The nanobody covered a largely helical surface of its target, a tetratricopeptide repeat protein, running from a hydrophobic patch of phenylalanines and leucines to a more polar stretch of histidine, tyrosine and glutamate.

Target sequence: MSRIEKLLEFMKTSGKDSFLQHALALEYIKVDKDEEARKLFNELLLREPTYIGSYYHLGKLLERVADFDKAIRIYKRGMEEAKKAGDQHSYNELQGALEDLEE

Starting nanobody: EVQVVESGGGLVQPGGSLRLSCAASGFSSSEVIGIFAWYRQAPGNQHERVAIIRLGGSTDYRDSVKGRFTISRDNAKNTGYLQMNSLKSEDTAVYYCATLLRRRGGRRSEKVYWGQGTQVTVSS

Computed backbone of the complex, before any changes:
């Protein structure tokens, strides 16, 4: 059973689960299903804005489709959540990605 | 090749205890397990998340297991644990370990690996 098939099986029966949605979105990126990945990250972060790990990946996905304005907003939102949580590592990672975009 | 292997399942009476282990191996020293998660499924029921432990030690539990189950991790052994106390018949399920593997110092190359599952049976 593929990683995507396994994740879909668990998600079919477990309802909304940020860990599974994050993992599935990453697998969709690997197989060039960026729209499916974007939908998963958007739903995840609307439901659980404190799931800090997803902001970086959503921002990079938005850069890939040239939606740079939204990528900037997503990185800034993730930095705010990382600051609230005291997650300096994630804050620095998002800041680096944002600085690369803002020149 | 990354492997995730669960162990510690078995048959136990209500009120008993079991300790599940989730051993991860086959990844490079540049990688770390960011999250250990336990899921379970009883026949005919939905999969459900039981507990998660993050690299920094923070945890989250399903309400029905709070106070009875404890998730922990030994980072030196790349092993996660689920201590299950005061077991009830409703805890009967196949328990699956999931690991989120990521590169040290970042979130690039995150990937989830699943174990095969271990059966827990609580029989009155």
């Amino acid at each position: 059973m593929s990683r995507i098939e396994k994740l879909l099986e668990f998600m079919k029966t477990s309802g909304k689960d940020s860990f599974l949605q994050h993992a599935l979105a990453l697998e969709y990126i690997k197989v060039d299903k960026d729209e499916e990945a974007r939908k998963l990250f958007n739903e995840l972060l609307l439901r659980e804005p404190t799931y800090i790990g997803s902001y970086y990946h959503l921002g990079k996905l938005l850069e890939r489709v040239a939606d740079f304005d939204k990528a900037i907003r997503i990185y800034k939102r993730g930095m705010e959540e990382a600051k609230k949580a005291g997650d300096q590592h994630s804050y620095n990672e998002l800041q680096g990605a944002l600085e690369d975009l803002e020149e | 090749e990354v492997q995730v292997v669960e162990s510690g399942g078995g048959l136990v009476q209500p009120g008993g205890s079991l300790r599940l282990s989730c051993a991860a191996s086959g990844f490079s020293s540049s990688e770390v397990i960011g999250i250990f998660a336990w899921y379970r499924q009883a026949p005919g029921n939905q999969h459900e998340r039981v507990a998660i432990i993050r690299l920094g030690g923070s945890t989250d539990y399903r309400d029905s297991v709070k106070g009875r189950f404890t998730i922990s991790r030994d980072n030196a052994k790349n092993t996660g644990y689920l201590q299950m106390n005061s077991l009830k018949s409703e805890d009967t399920a196949v328990y699956y370990c999931a690991t989120l593997l990521r590169r040290r110092g970042g979130r690039r190359s995150e990937k989830v690996y699943w174990g095969q599952g271990t059966q827990v049976t609580v029989s009155s």

All structures here, and all gains, losses and ties in binding, were computed rather than measured. Residues are numbered sequentially along each chain, without an antibody scheme. Each trial was made on the best design so far, the baseline, and compared with it.

## Trial 1: Gly106 to His

Predicted affinity after mutating Gly106 to His, in CDR3, turned out essentially unchanged, so the baseline stayed. The glycine had only grazed target Glu93, and the histidine found no lasting partner. Binder Arg107 and Glu110 gained packing against target His57, to no evident benefit.

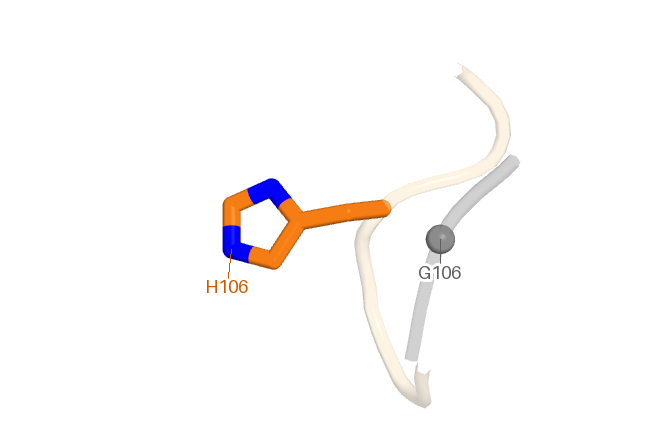
Gly106 to His, with the old binder laid onto the new pose, the old side chain gray and the new orange; target residues, blue elsewhere, are too distant to draw. These views use one predicted model apiece and draw its polar contacts as dashes; the text goes by what most predictions agree on, which may be fewer bonds.

## Trial 2: Glu110 to Gln

Predicted affinity for the Glu110 to Gln variant fell steeply, and glutamate was retained. This CDR3 residue had hydrogen-bonded to target His22 and His57, whereas the variant could not be placed confidently. Glutamine is nearly the same size, which suggested that the histidines favored a charged carboxylate over a neutral amide.

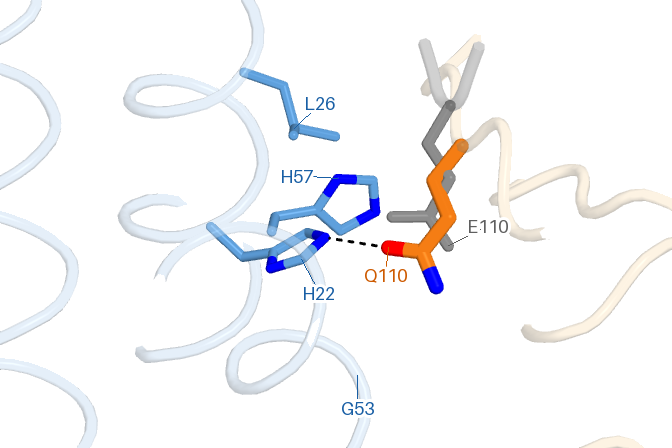
Glu110 to Gln, with target His22, Leu26, Gly53 and His57.

## Trial 3: Arg108 to Asp

Against the baseline, Arg108 to Asp in CDR3 ranked higher for predicted binding and was carried forward. Arginine had merely brushed target Tyr56, while aspartate hydrogen-bonded to it. Either that bond or the removal of a long, positive side chain could have helped.

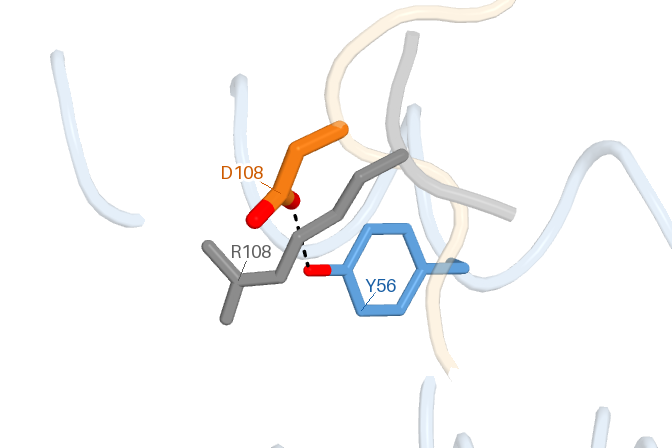
Arg108 to Asp, beside target Tyr56.

## Trial 4: Ile52 to Phe

Modelled affinity came out lower with Ile52 to Phe, in CDR2, and the mutation was dropped. Isoleucine had rested against target Phe19; the new ring lay against target Tyr51 instead. The larger, rigid side chain apparently traded a useful contact for a poorer one.

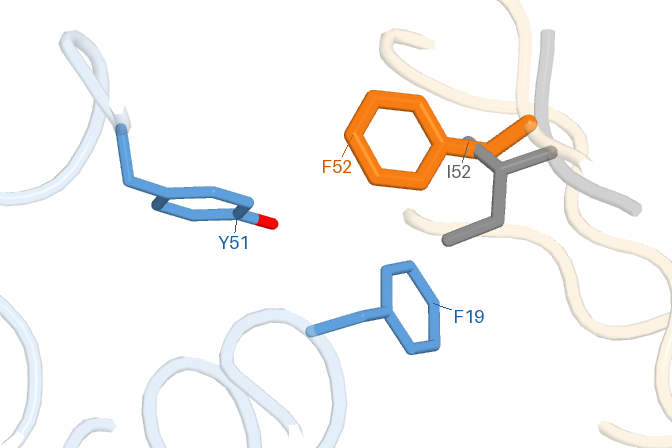
Ile52 to Phe, with target Phe19 and Tyr51.

## Trial 5: Glu110 to Tyr

With Glu110 to Tyr, predicted affinity dropped sharply, leaving the baseline in place. Besides bonding to both target histidines, the baseline's glutamate packed against target Leu26 and His57 and made a backbone hydrogen bond with target Lys30. Tyrosine gave no reliable pose, plausibly because a bulky, neutral ring could not replace the carboxylate.

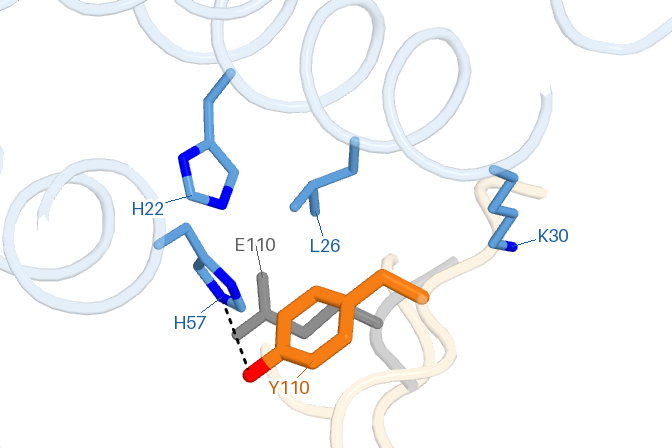
Glu110 to Tyr, with target His22, Leu26, Lys30 and His57.

## Trial 6: Ala98 to Lys

The Ala98 to Lys variant ranked far below the baseline for predicted binding and was discarded. Alanine, at the base of CDR3, had sat against target Phe19. With lysine, no convincing pose emerged; a long, charged side chain probably found neither room nor a compensating partner in this hydrophobic patch.

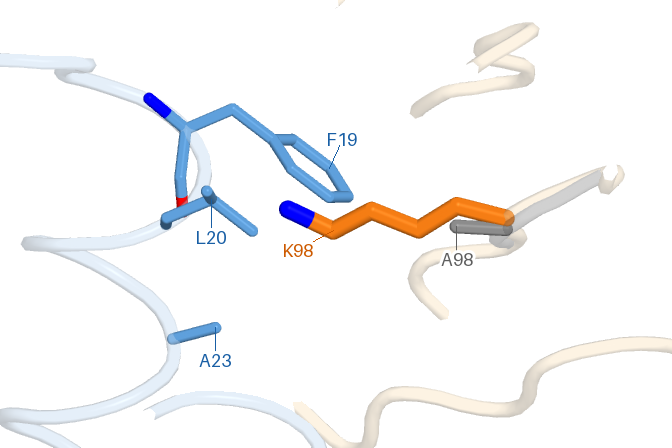
Ala98 to Lys, laid onto the earlier design's pose, with target Phe19, Leu20 and Ala23.

## Trial 7: Ile52 to Leu

Computed affinity following Ile52 to Leu was about the same, so isoleucine stayed. Leucine preserved the contact with target Phe19, and binder Arg107 picked up packing against target Gly53. Taken with the phenylalanine result, this suggested that a medium-sized aliphatic side chain suited the position.

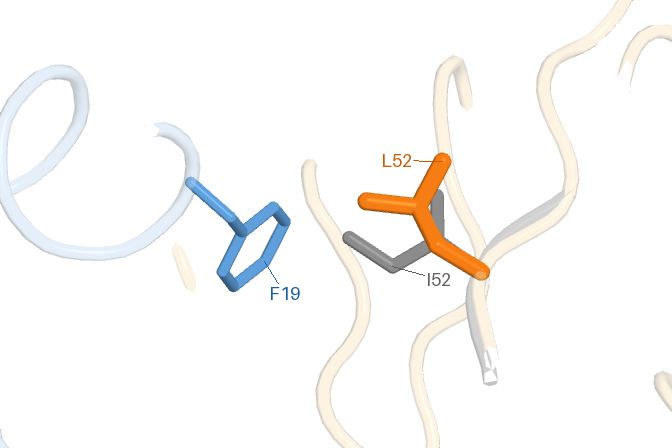
Ile52 to Leu, beside target Phe19.

## Trial 8: Asp108 to Gly

Predicted affinity for Asp108 to Gly held roughly level, and the baseline kept aspartate. Glycine gave up the hydrogen bond to target Tyr56 and only skimmed target His57. The bond therefore looked dispensable, and the earlier gain more likely came from removing arginine.

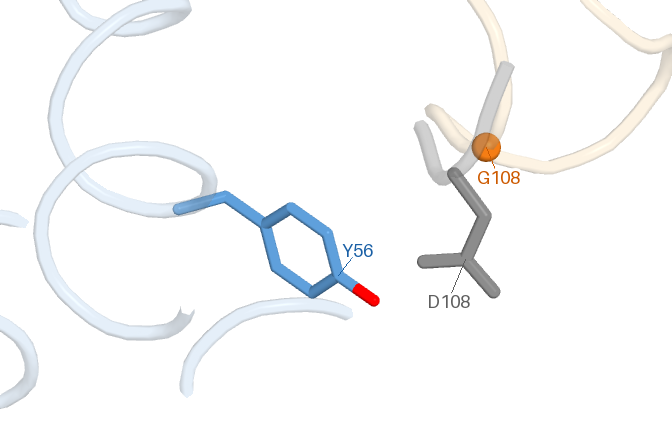
Asp108 to Gly, beside target Tyr56.

## Trial 9: Glu110 to His

Compared with the baseline, Glu110 to His ranked far lower for predicted binding and was set aside. Where glutamate had bridged target His22 and His57, histidine yielded no trustworthy pose. Like glutamine and tyrosine it can form hydrogen bonds, so that ability alone seemed insufficient without the negative charge.

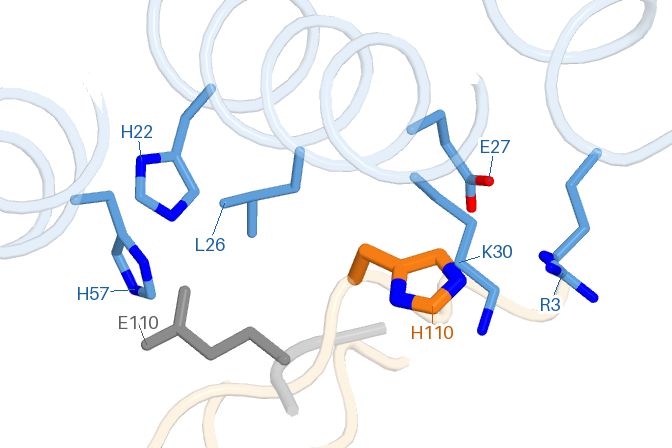
Glu110 to His, with target residues including His22, Leu26, Lys30 and His57.

## Trial 10: Glu31 to Phe

Predicted affinity after Glu31 to Phe, in CDR1, turned out higher, making this the new baseline. Neither residue touched the target consistently. Elsewhere, target Arg3 gained a backbone hydrogen bond with binder Val112 and packing from binder Tyr113. The effect may have been indirect, since contacts at position 31 did not explain it.

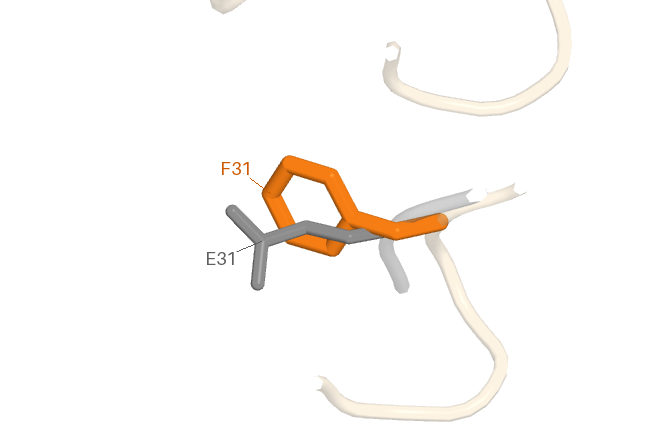
Glu31 to Phe, with no target residue near enough to draw.

## Trial 11: Arg107 to Asn

Modelled affinity went down with Arg107 to Asn, in CDR3, and the mutation was not kept. Arginine had packed against target Tyr56, hydrogen-bonded to target Ser90 and formed a salt bridge with target Glu93. Asparagine lay against the target's Tyr56, His57 and Glu93, hydrogen-bonding to the last, but these contacts apparently did not repay those lost.

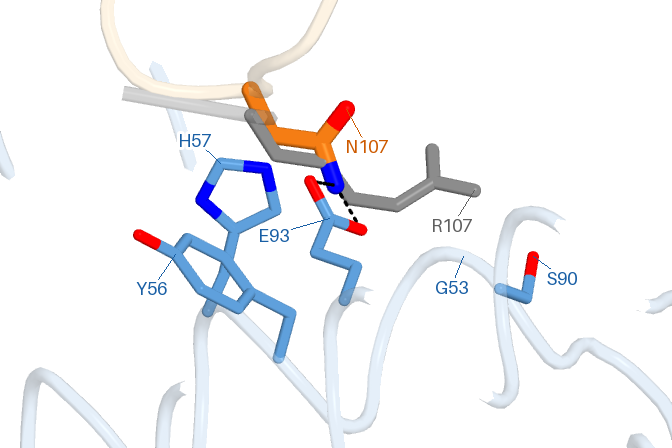
Arg107 to Asn, with target Gly53, Tyr56, His57, Ser90 and Glu93.

## Trial 12: Asp108 to Trp

Asp108 to Trp ranked far beneath the baseline in computed binding, so aspartate remained. Tryptophan still hydrogen-bonded to target Tyr56 and added packing against target Lys60, while binder Arg49 gained packing against target Asp17. However, binder Arg102 lost a salt bridge to target Glu93. With arginine also poorer here than aspartate, and glycine tolerated, bulk may have disturbed the loop.

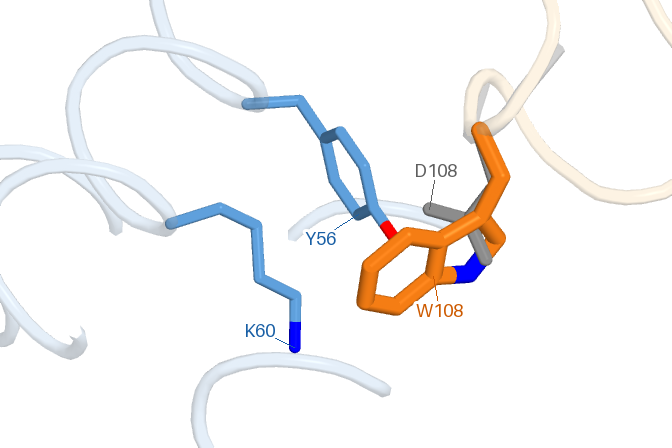
Asp108 to Trp, with target Tyr56 and Lys60.

## Trial 13: Arg107 to Ser and Ser109 to Asp

Predicted affinity following Arg107 to Ser together with Ser109 to Asp came out higher, and both entered the baseline. Ser107 packed against target Tyr56 and His57, replacing arginine's links to target Ser90 and Glu93 with backbone and side-chain hydrogen bonds to Glu93. Binder position 109 had no stable contact before or after, and binder Arg102 lost its salt bridge to Glu93. Neither mutation was tested alone, so the credit could not be divided.

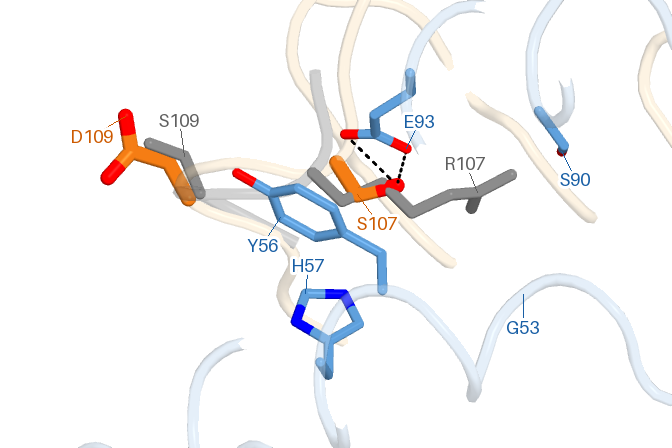
Arg107 to Ser and Ser109 to Asp, with target Gly53, Tyr56, His57, Ser90 and Glu93.

## Trial 14: Val112 to Ser

Computed affinity for Val112 to Ser, in CDR3, stayed about the same, and valine was kept. Serine exchanged packing against target Phe19 and Ala23 for a backbone hydrogen bond with target Arg3. Binder Ala37 also lost its contact with Phe19, but binder Leu100 settled against target Phe19 and His22, perhaps compensating.

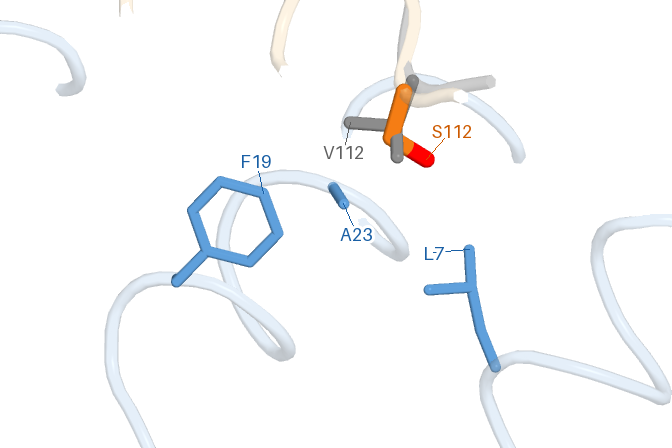
Val112 to Ser, with target Leu7, Phe19 and Ala23.

## Trial 15: Ser107 to Asp and Glu110 to Ser

Set against the baseline, Ser107 to Asp with Glu110 to Ser ranked far lower for predicted binding, and neither was adopted. No dependable pose was found. Losing the carboxylate between target His22 and His57 may have sufficed, judging by earlier trials, though Asp107 could also have repelled target Glu93, the former partner of Ser107.

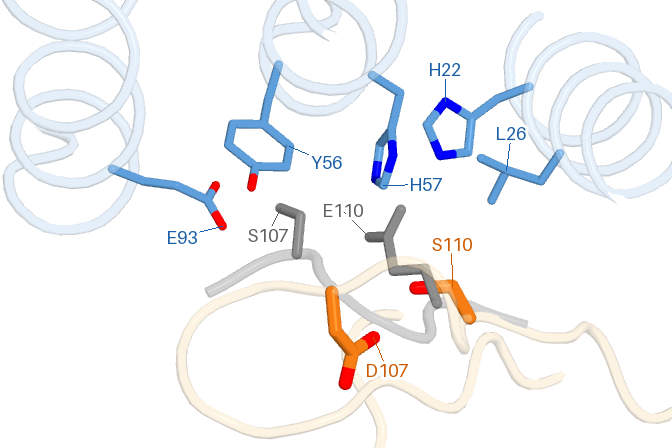
Ser107 to Asp and Glu110 to Ser, with target His22, Leu26, Tyr56, His57 and Glu93.

## Trial 16: Gly34 to Asp

Predicted affinity after Gly34 to Asp, in CDR1, turned out higher, and the mutation was kept. Neither residue made a persistent target contact, and binder Ser107 lost its packing against target His57. The contacts did not account for the gain.

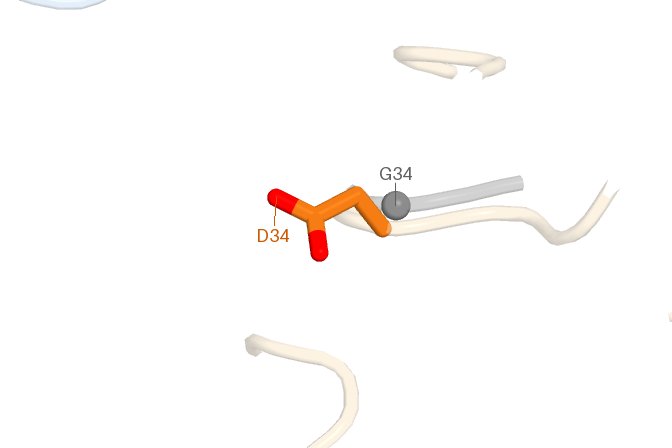
Gly34 to Asp, with no target residue close enough to show.

## The best design and what the predictions favored

The best design combined Glu31 to Phe, Gly34 to Asp, Arg107 to Ser, Arg108 to Asp and Ser109 to Asp. It ranked far above the start for predicted binding, with a confidently modelled interface.

Final nanobody: EVQVVESGGGLVQPGGSLRLSCAASGFSSSFVIDIFAWYRQAPGNQHERVAIIRLGGSTDYRDSVKGRFTISRDNAKNTGYLQMNSLKSEDTAVYYCATLLRRRGGSDDEKVYWGQGTQVTVSS

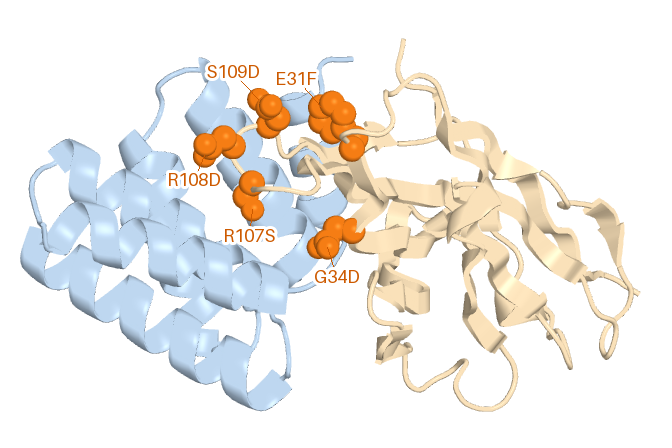
The final complex, with the target pale blue, the binder pale orange and side chains that differ from the start as orange spheres.

The predictions favored nonpolar cover for the hydrophobic patch. Binder Ile35, Ala37, Ala98 and Val112 surrounded target Phe19, while the framework aromatics Tyr39, Tyr96 and Trp114 met target Phe10. At the rim, binder Tyr39 and Arg49 bonded to target Asp17, although these framework positions were never varied.

On the polar stretch, they favored glutamate at binder position 110, between target His22 and His57; every variant lacking it fared far worse. They also favored a small residue at binder 108, and Ser107 bonding to target Glu93 when accompanied by binder Asp109. In CDR1, Phe31 and Asp34 helped without steady contact.

The binder tolerated leucine at 52 and serine at 112. The changes to avoid, by these predictions, were phenylalanine at 52, a long charged residue at 98, asparagine at 107, bulk at 108 and loss of the carboxylate at 110.